The target was a bacterial protein containing the DNA-binding domain of a methylated-DNA-[protein]-cysteine S-methyltransferase. Its binding site spanned helices and loops, mixing hydrophobic patches with exposed backbone and charged side chains, including several arginines.

Target sequence: MSIESSPVPLNKTARIEAIIALIPAGRVVSYGQVADLAGLPGRARLVGKVLRETDKVLPWHRVLGAAGTISLPKGSPSFAEQTGRLQREGVVVIGGRVRMKEWQWQPDLAELLFLLPF

The binder was a 121-residue nanobody, starting from this sequence: EVQLVESGGGLVQAGGSLRLSCAASGFTLSKYEVDWYRQAPGKQRVVVASIIYGVNTFYSNSVKGRFTISRDNAKNTVYLQMNSLKPEDTAVYYCAATRLKSWADNITKYWGQGTQVTVSS

A model of the two together, with the target as the first chain:
């Protein structure tokens, strides 16, 4: 049992935003992984909704489909922007896909729980 | 109406420091990702530093440890502190503000006019 009191619970949107804000440069996560880390297993679609609607400046480019796919329309300015941002961070992007085994963020869960407000 | 204005460039000897400013008017800079780019003569414009939500920052390998990006929301301004400057850092430096408003193709991106940084040996 923690000696300190628990932080005030955040709503689902704020929890998802907090996880995304912590993704380090040069690493990627899937929508499902964000949901899992936010304590919302099975809510990958909610992560996508949050990214579309947030007014916060988040590293949205580091969030990918489970197969490492860029979910934006191929050939769109948004697709090119995401690809370019990943590449400048050293992430290899081939055909709109990232090899998740090589690039997936694997946070230390103890450290992550210390940083999260929930 | 909408502007990004860079300032703080100039001539400096190798090993010296400069602080660049990127001031926004006509929009709220804190709602944008801000990137510093540079373009050396005859080369492509490349990003050197970025600042996102909170303390989430990015630096290219060529400037990591020497440059620091920071944001002052009250002044609607982003800074690039450049230390231990080298002749290779000579370039025009640009700031850019980017906001993705939708997944389809609603990217807003504003550019400044650039400020010259020259590092003499």
């Amino acid at each position: 049992m923690s000696i300190e009191s628990s932080p005030v619970p955040l709503n689902k949107t704020a929890r998802i935003e907090a996880i995304i804000a912590l993704i380090p440069a040069g690493r990627v996560v899937s929508y499902g992984q964000v949901a899992d880390l936010a304590g919302l297993p099975g809510r990958a679609r909610l992560v996508g909704k949050v990214l579309r609607e947030t007014d916060k400046v988040l590293p949205w480019h580091r969030v990918l489909g489970a197969a490492g796919t860029i979910s934006l329309p191929k050939g769109s300015p948004s697709f090119a922007e995401q690809t370019g941002r990943l590449q400048r961070e050293g992430v290899v992007v081939i055909g709109g896909r990232v090899r998740m085994k090589e690039w997936q963020w694997q946070p230390d869960l103890a450290e992550l729980l210390f940083l999260l407000p929930f | 109406e909408v502007q990004l204005v860079e300032s703080g460039g100039g001539l400096v000897q190798a090993g010296g420091s400069l602080r660049l400013s990127c001031a926004a008017s006509g929009f709220t800079l804190s709602k944008y990702e801000v990137d510093w780019y540079r373009q050396a003569p005859g080369k492509q414009r490349v990003v050197v530093a970025s600042i996102i939500y909170g303390v989430n920052t990015f630096y290219s390998n060529s400037v990591k440890g020497r440059f620091t990006i920071s944001r002052d929301n009250a002044k609607n301004t982003v800074y690039l502190q450049m230390n231990s400057l080298k002749p290779e850092d000579t370039a025009v430096y640009y700031c850019a503000a980017t906001r993705l408003k939708s997944w389809a193709d609603n990217i807003t991106k504003y550019w400044g006019q650039g400020t010259q940084v020259t590092v003499s040996s």

Residues are numbered sequentially along each chain, not by an antibody scheme, and belong to the binder unless marked as the target's. CDR1, CDR2 and CDR3 are the nanobody's three variable loops. Each variant was made from, and compared with, the best design so far, called the working design. All structures and effects on binding were computed, with none measured experimentally.

The first variant, G54P in CDR2, was predicted to improve binding and became the working design. Neither glycine nor proline made steady contact with the target. Elsewhere, L100 replaced I107 against target E81, D105 gained a hydrogen bond to the backbone of target S78, and Y53 left target A21. Proline restricts backbone motion, so it may have helped by steadying the loop.

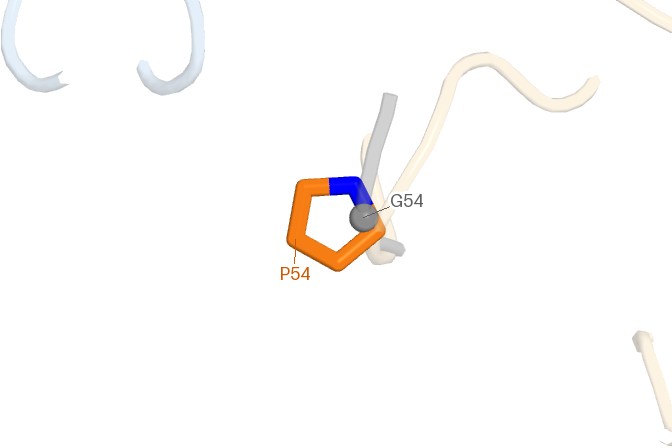
G54P, with the old residue in gray and the new in orange; target residues, blue in close-ups, are too distant to appear here. Here and below, any dashes link polar atoms that lie close in one sampled model; a bond that most other predictions lack is treated as absent in the text.

With F58R in CDR2, predicted affinity decreased sharply. The phenylalanine had rested against target A25, R88 and E89, while the variant could not be placed reliably on the target. Arginine probably sacrificed that packing and brought a positive charge too near target R88.

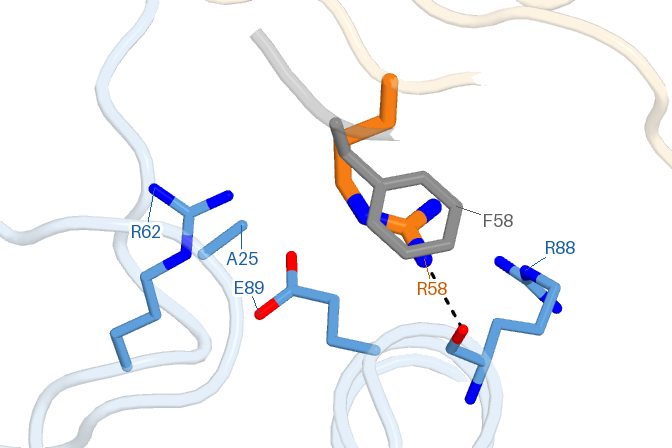
F58R with target A25, R62, R88 and E89.

Two CDR1 mutations, E33L and D35E, together made predicted binding much weaker. E33 had formed salt bridges with target R85 and R88, and D35 with target R88. Removing one acid and lengthening the other could have disrupted this pairing, but there was no dependable model of the complex, and the variant did not separate the two effects.

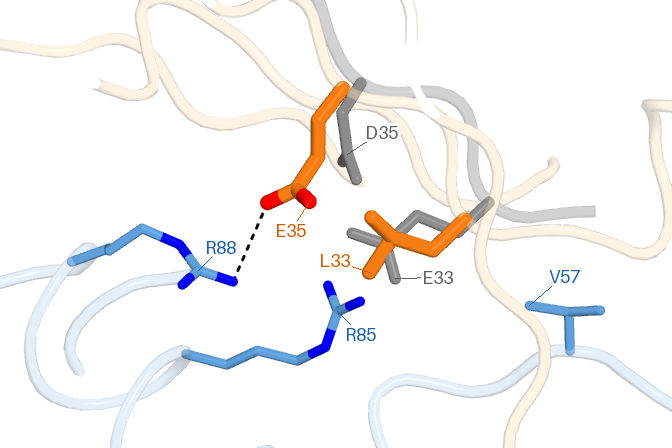
E33L and D35E with target V57, R85 and R88.

N56Y, in CDR2, was predicted to impair binding severely. Asparagine had hydrogen-bonded to target R62 and the backbone of target A21 and I23. Its compact amide can both donate and accept hydrogen bonds, an arrangement that bulky tyrosine probably could not copy. How the variant would sit on the target was uncertain.

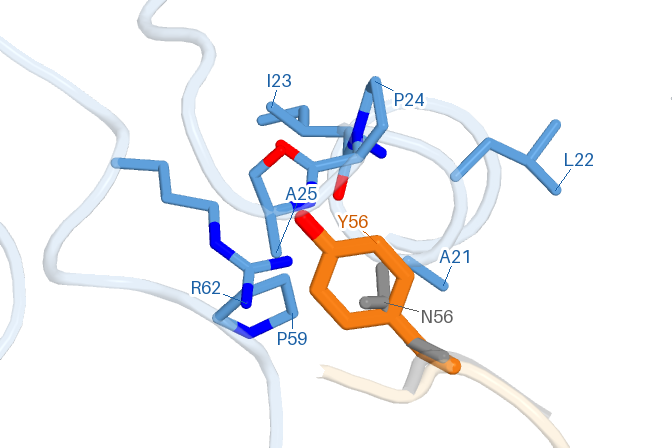
N56Y overlaid on the earlier pose, near target A21, I23, P59 and R62.

In CDR3, S102T left predicted affinity essentially unchanged and was not kept. Serine had only brushed target L72 and S78, and threonine made no lasting contact, so there seemed little to gain or lose between these small polar residues.

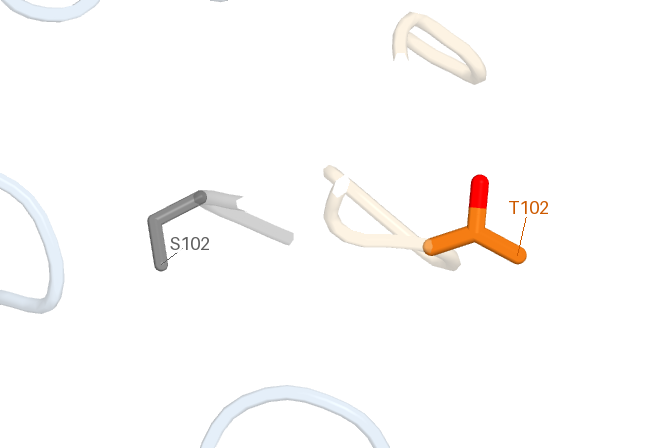
S102T, with the old binder overlaid on the new pose and no target residue near enough to draw.

Predicted binding was far weaker with F58I in CDR2, and no reliable bound structure emerged. Isoleucine is hydrophobic, but smaller than phenylalanine and branched close to the backbone. This suggested that the surface formed by target A25, R88 and E89 needed the reach or flat shape of the ring.

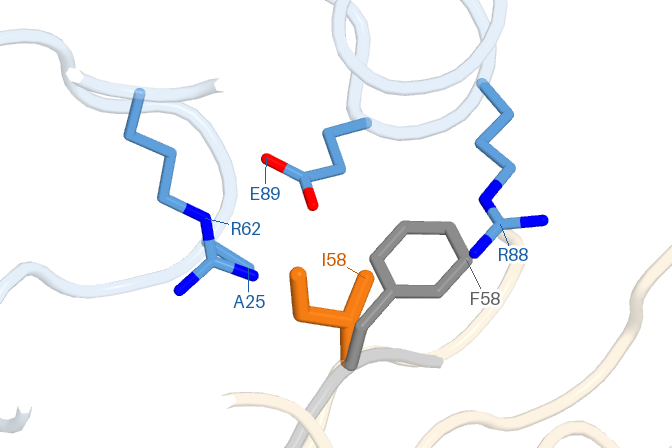
F58I overlaid on the earlier pose, with target A25, R62, R88 and E89.

Combining I52E in CDR2 with T98R in CDR3 greatly decreased predicted affinity. I52 had packed against target V57, L58 and P59, while T98 had grazed target R85. The variant's placement was unresolved. An acid on a hydrophobic loop and an arginine beside another arginine were both plausible penalties, and either could have dominated.

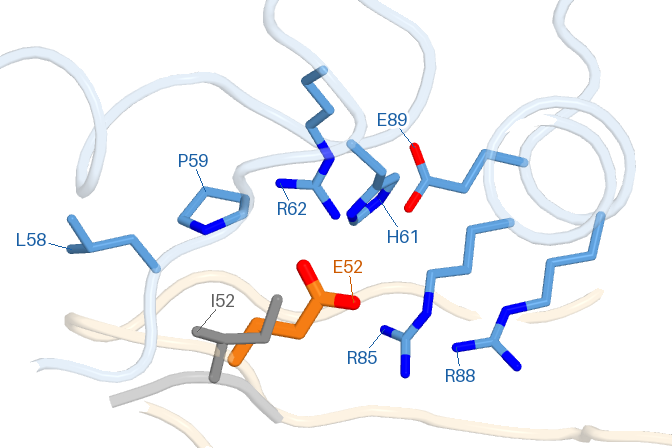
I52E overlaid on the earlier pose, with target residues including L58, P59, R62 and R85.

D105L in CDR3 made little difference to predicted binding, so the aspartate stayed. It had touched target P77 and hydrogen-bonded to the backbone and side chain of target S78, which leucine only skimmed. Y53 also regained target A21, while L100 lost target E81. The hydrogen bonds may have been worth little overall, as often happens when water can supply alternatives.

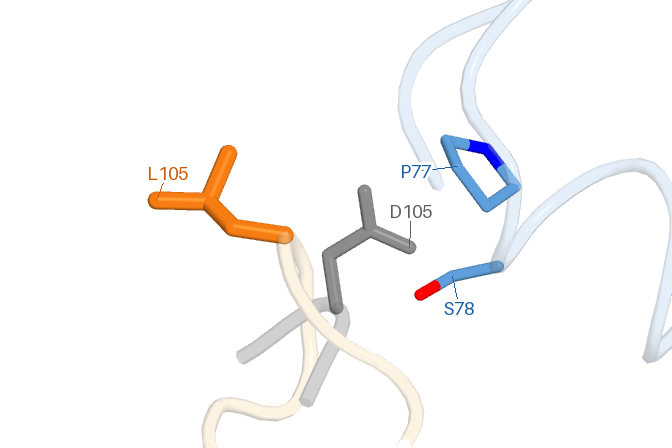
D105L with target P77 and S78.

Predicted affinity increased with E33I in CDR1, which joined the working design. Isoleucine exchanged the salt bridges to target R85 and R88 for packing against target R85. Meanwhile, I107 took over from L100 at target E81, and D105 lost its hydrogen bonds to target S78. Arginine's hydrocarbon stem can suit a nonpolar neighbor, which also avoids the cost of stripping water from an acid. The result cast suspicion on D35E in the earlier pair, although leucine at 33 need not have behaved like isoleucine.

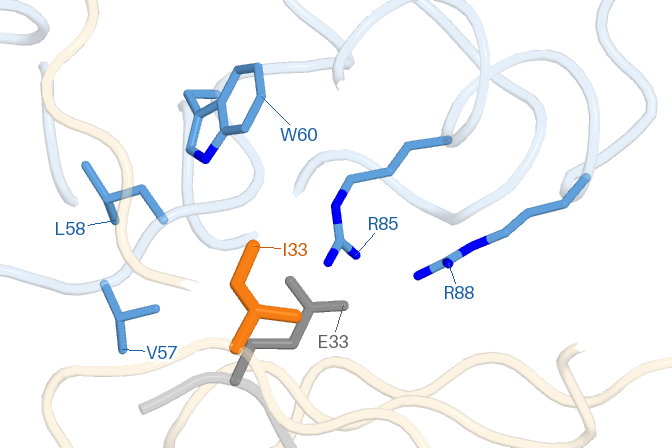
E33I with target V57, L58, W60, R85 and R88.

I52L in CDR2 and S102F in CDR3 were together predicted to strengthen binding, and both were carried forward. Where serine had scarcely reached target R52, phenylalanine lay against target R52 and W60. Leucine kept target P59 but gave up target V57 and L58, and neighboring Y53 gained packing against target K56 and V57, plus a backbone-to-backbone hydrogen bond with the latter.

These gains apparently outweighed losing the T98 hydrogen bond to target R85, the I107 contact with target S78 and the K109 salt bridge to target E81. Neither mutation could be credited alone.

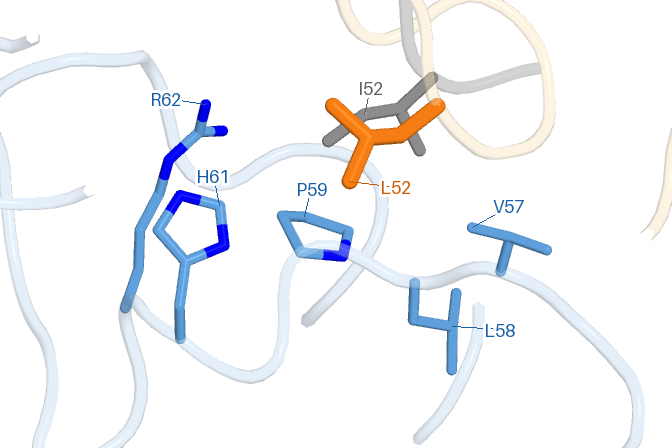
I52L with target V57, L58, P59, H61 and R62.

The CDR2 mutation Y53N was predicted to weaken binding. Tyrosine had stretched along target K56, V57 and L58, whereas asparagine hardly met target V57 and the backbone hydrogen bond disappeared. N56 also lost its bond to target I23, and F58 its contact with target A25. New contacts, including a salt bridge from R99 to target D55, did not compensate, suggesting that the ring helped seat the whole of CDR2.

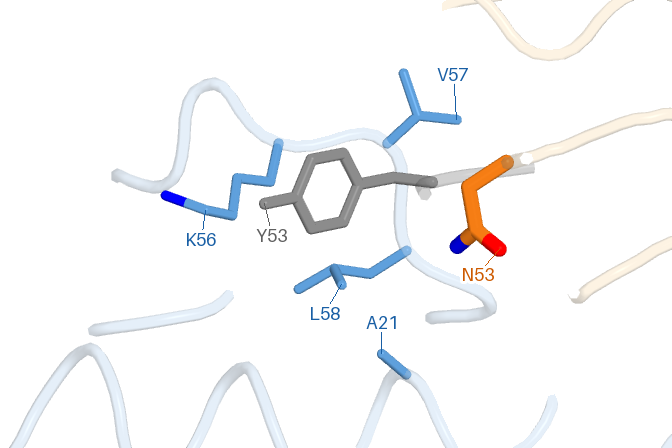
Y53N with target A21, K56, V57 and L58.

F102W in CDR3 gave stronger predicted binding and entered the working design. Tryptophan preserved the contacts with target R52 and W60 and added target L51 and L72. Its larger ring system probably covered this patch more fully, with two leucines offering hydrophobic surface beside the arginine and tryptophan.

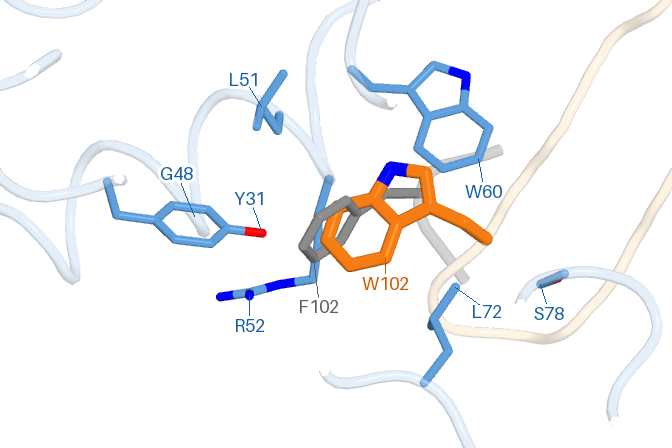
F102W with target residues including L51, R52, W60 and L72.

After Y53P in CDR2, predicted affinity decreased steeply, and the complex could not be modelled with confidence. Proline removed the aromatic ring that had lain along target K56, V57 and L58. It also constrains the backbone and lacks an amide hydrogen, either of which might have upset the backbone pairing with target V57.

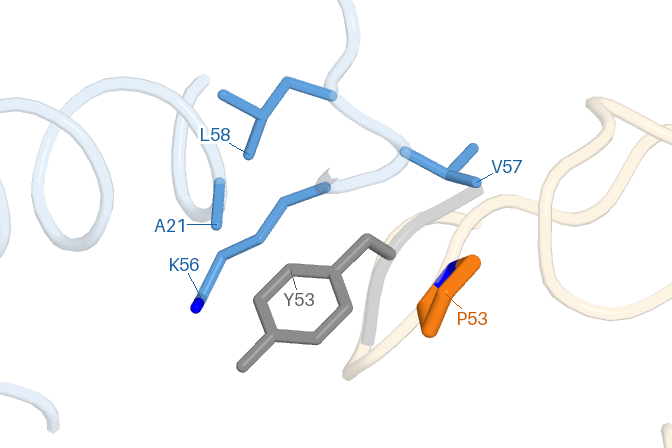
Y53P with target A21, K56, V57 and L58.

W103L, in CDR3, was predicted to weaken binding greatly. Tryptophan had leaned on target R52, but leucine found no steady partner. D105 lost a hydrogen bond to the backbone of target S78, which the working design had by then regained, while L100 picked up contact with that residue. The size of the effect hinted that W103 also supported the shape of CDR3.

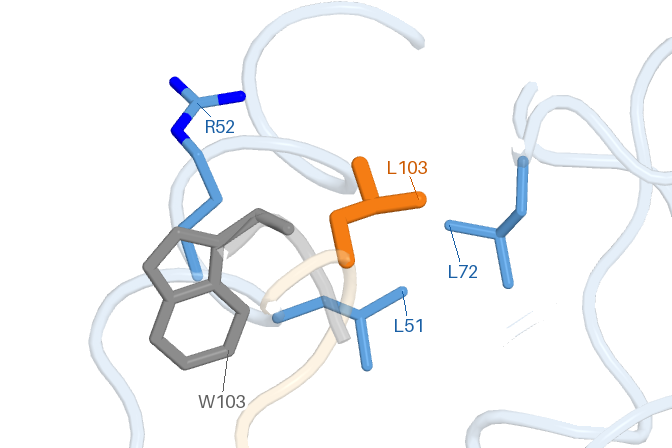
W103L with target L51, R52 and L72.

A variant pairing F58R in CDR2 with D105M in CDR3 had much weaker predicted binding and no trustworthy bound arrangement. It replaced both the ring against target A25, R88 and E89 and the acid beside target P77 and S78. F58R was the likelier cause, since it had been damaging alone and position 105 had tolerated leucine.

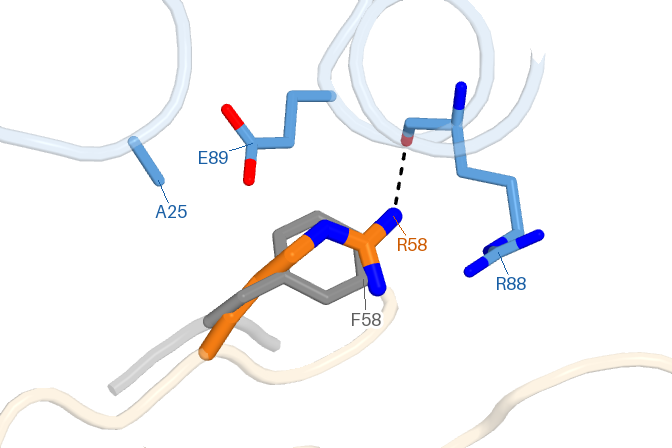
F58R with target A25, R88 and E89.

Reversing a CDR3 charge with K109D was predicted to impair binding heavily. Lysine had sat near the similarly charged target R85, so an acid might have seemed helpful, yet the variant had no well-defined position on the target. The contacts did not explain this, though repulsion from nearby target E81 was one possibility.

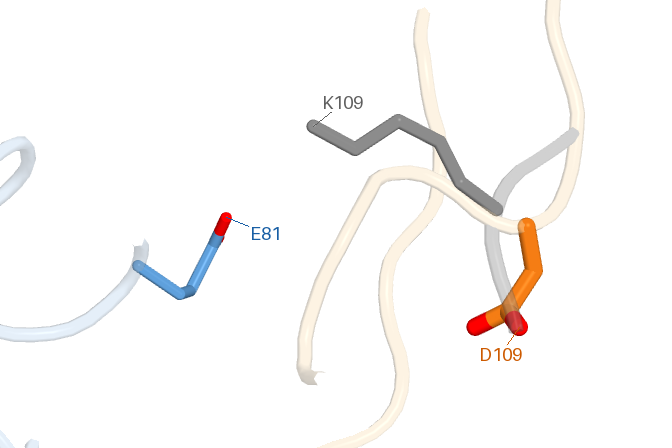
K109D overlaid on the earlier pose, with target E81.

N56I in CDR2 brought a large decrease in predicted affinity. Isoleucine packed against target A21 and P59, but its side chain could not make the hydrogen bonds to target A21, I23 and R62. F58 also lost touch with target A25. As with tyrosine, extra hydrophobic surface seemed a poor substitute for a well-placed amide.

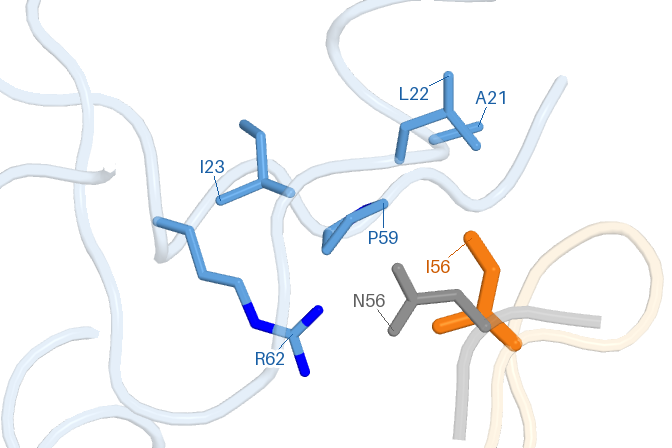
N56I with target A21, L22, I23, P59 and R62.

With L52I and V55T, both in CDR2, predicted binding was weaker. Isoleucine recovered target V57 and L58, but Y53 lost its packing against target K56 and V57 and its backbone hydrogen bond. Gains elsewhere, such as the T98 bond to target R85, fell short. Position 55 made no steady contact in either form. The pattern suggested that leucine at 52 left room for Y53 to engage, although an effect of V55T could not be excluded.

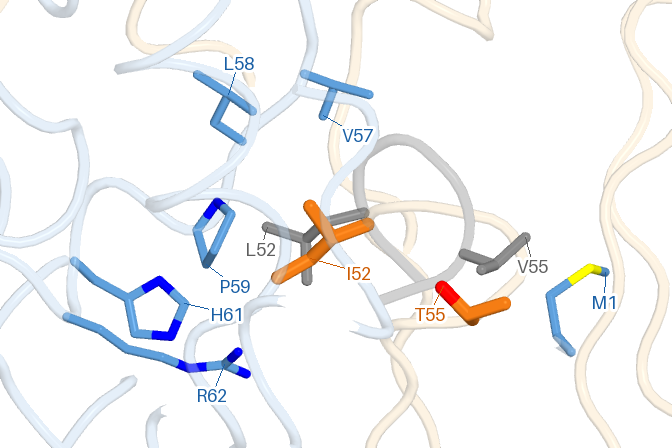
L52I and V55T with target residues including V57, L58 and P59.

W102P in CDR3 left predicted affinity about the same, and the working design retained tryptophan. Proline kept the contacts with target W60 and L72, lost those with target L51 and R52, and formed a hydrogen bond through its backbone to target S78. W103 now reached target L51. These gains, perhaps with a stiffer loop, may have offset the smaller side chain.

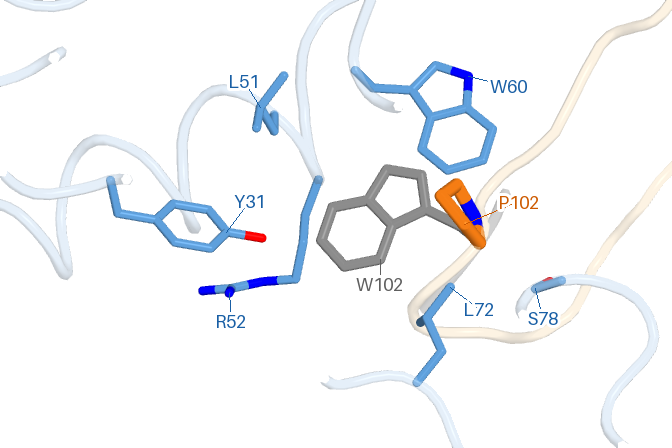
W102P with target Y31, L51, R52, W60, L72 and S78.

The best design overall carried E33I, I52L, G54P and S102W, and its predicted binding was far stronger than that of the starting nanobody, with a confidently modelled interface.

Final sequence: EVQLVESGGGLVQAGGSLRLSCAASGFTLSKYIVDWYRQAPGKQRVVVASILYPVNTFYSNSVKGRFTISRDNAKNTVYLQMNSLKPEDTAVYYCAATRLKWWADNITKYWGQGTQVTVSS

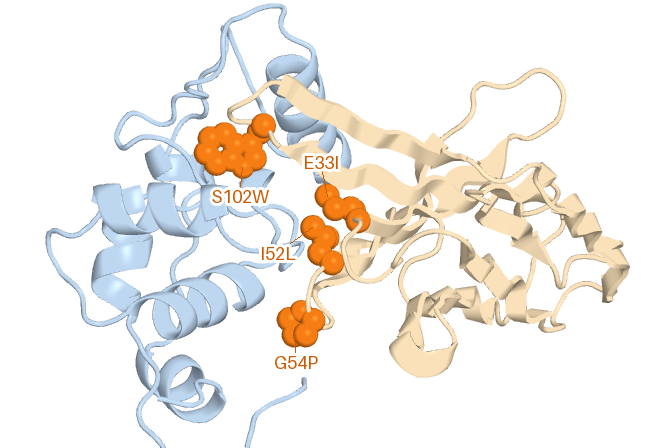
The final complex, with the target in pale blue, the binder in pale orange and side chains that differ from the start as orange spheres.

Against this target, the predictions favored a CDR2 with N56 bonding to target R62 and nearby backbone, F58 covering target A25, R88 and E89, and Y53 lying along the target loop from K56 to L58. Proline suited position 54, and leucine probably suited 52. Facing target R85 and R88, they preferred nonpolar I33 alongside the salt-bridging D35 to a pair of acids, with framework residues Y37 and V47 also meeting target R88.

In CDR3, the predictions favored W103 against target R52 and a residue at 102 that could pack against target W60 and L72, where tryptophan and proline served about equally. Position 105 accepted either aspartate or leucine. The changes to avoid were removing the aromatic rings at 53, 58 or 103, replacing the amide at 56 with a bulky or hydrophobic group, and turning K109 into aspartate. The pairs I52E with T98R and E33L with D35E were also strongly disfavored, though the share of each mutation remained unknown.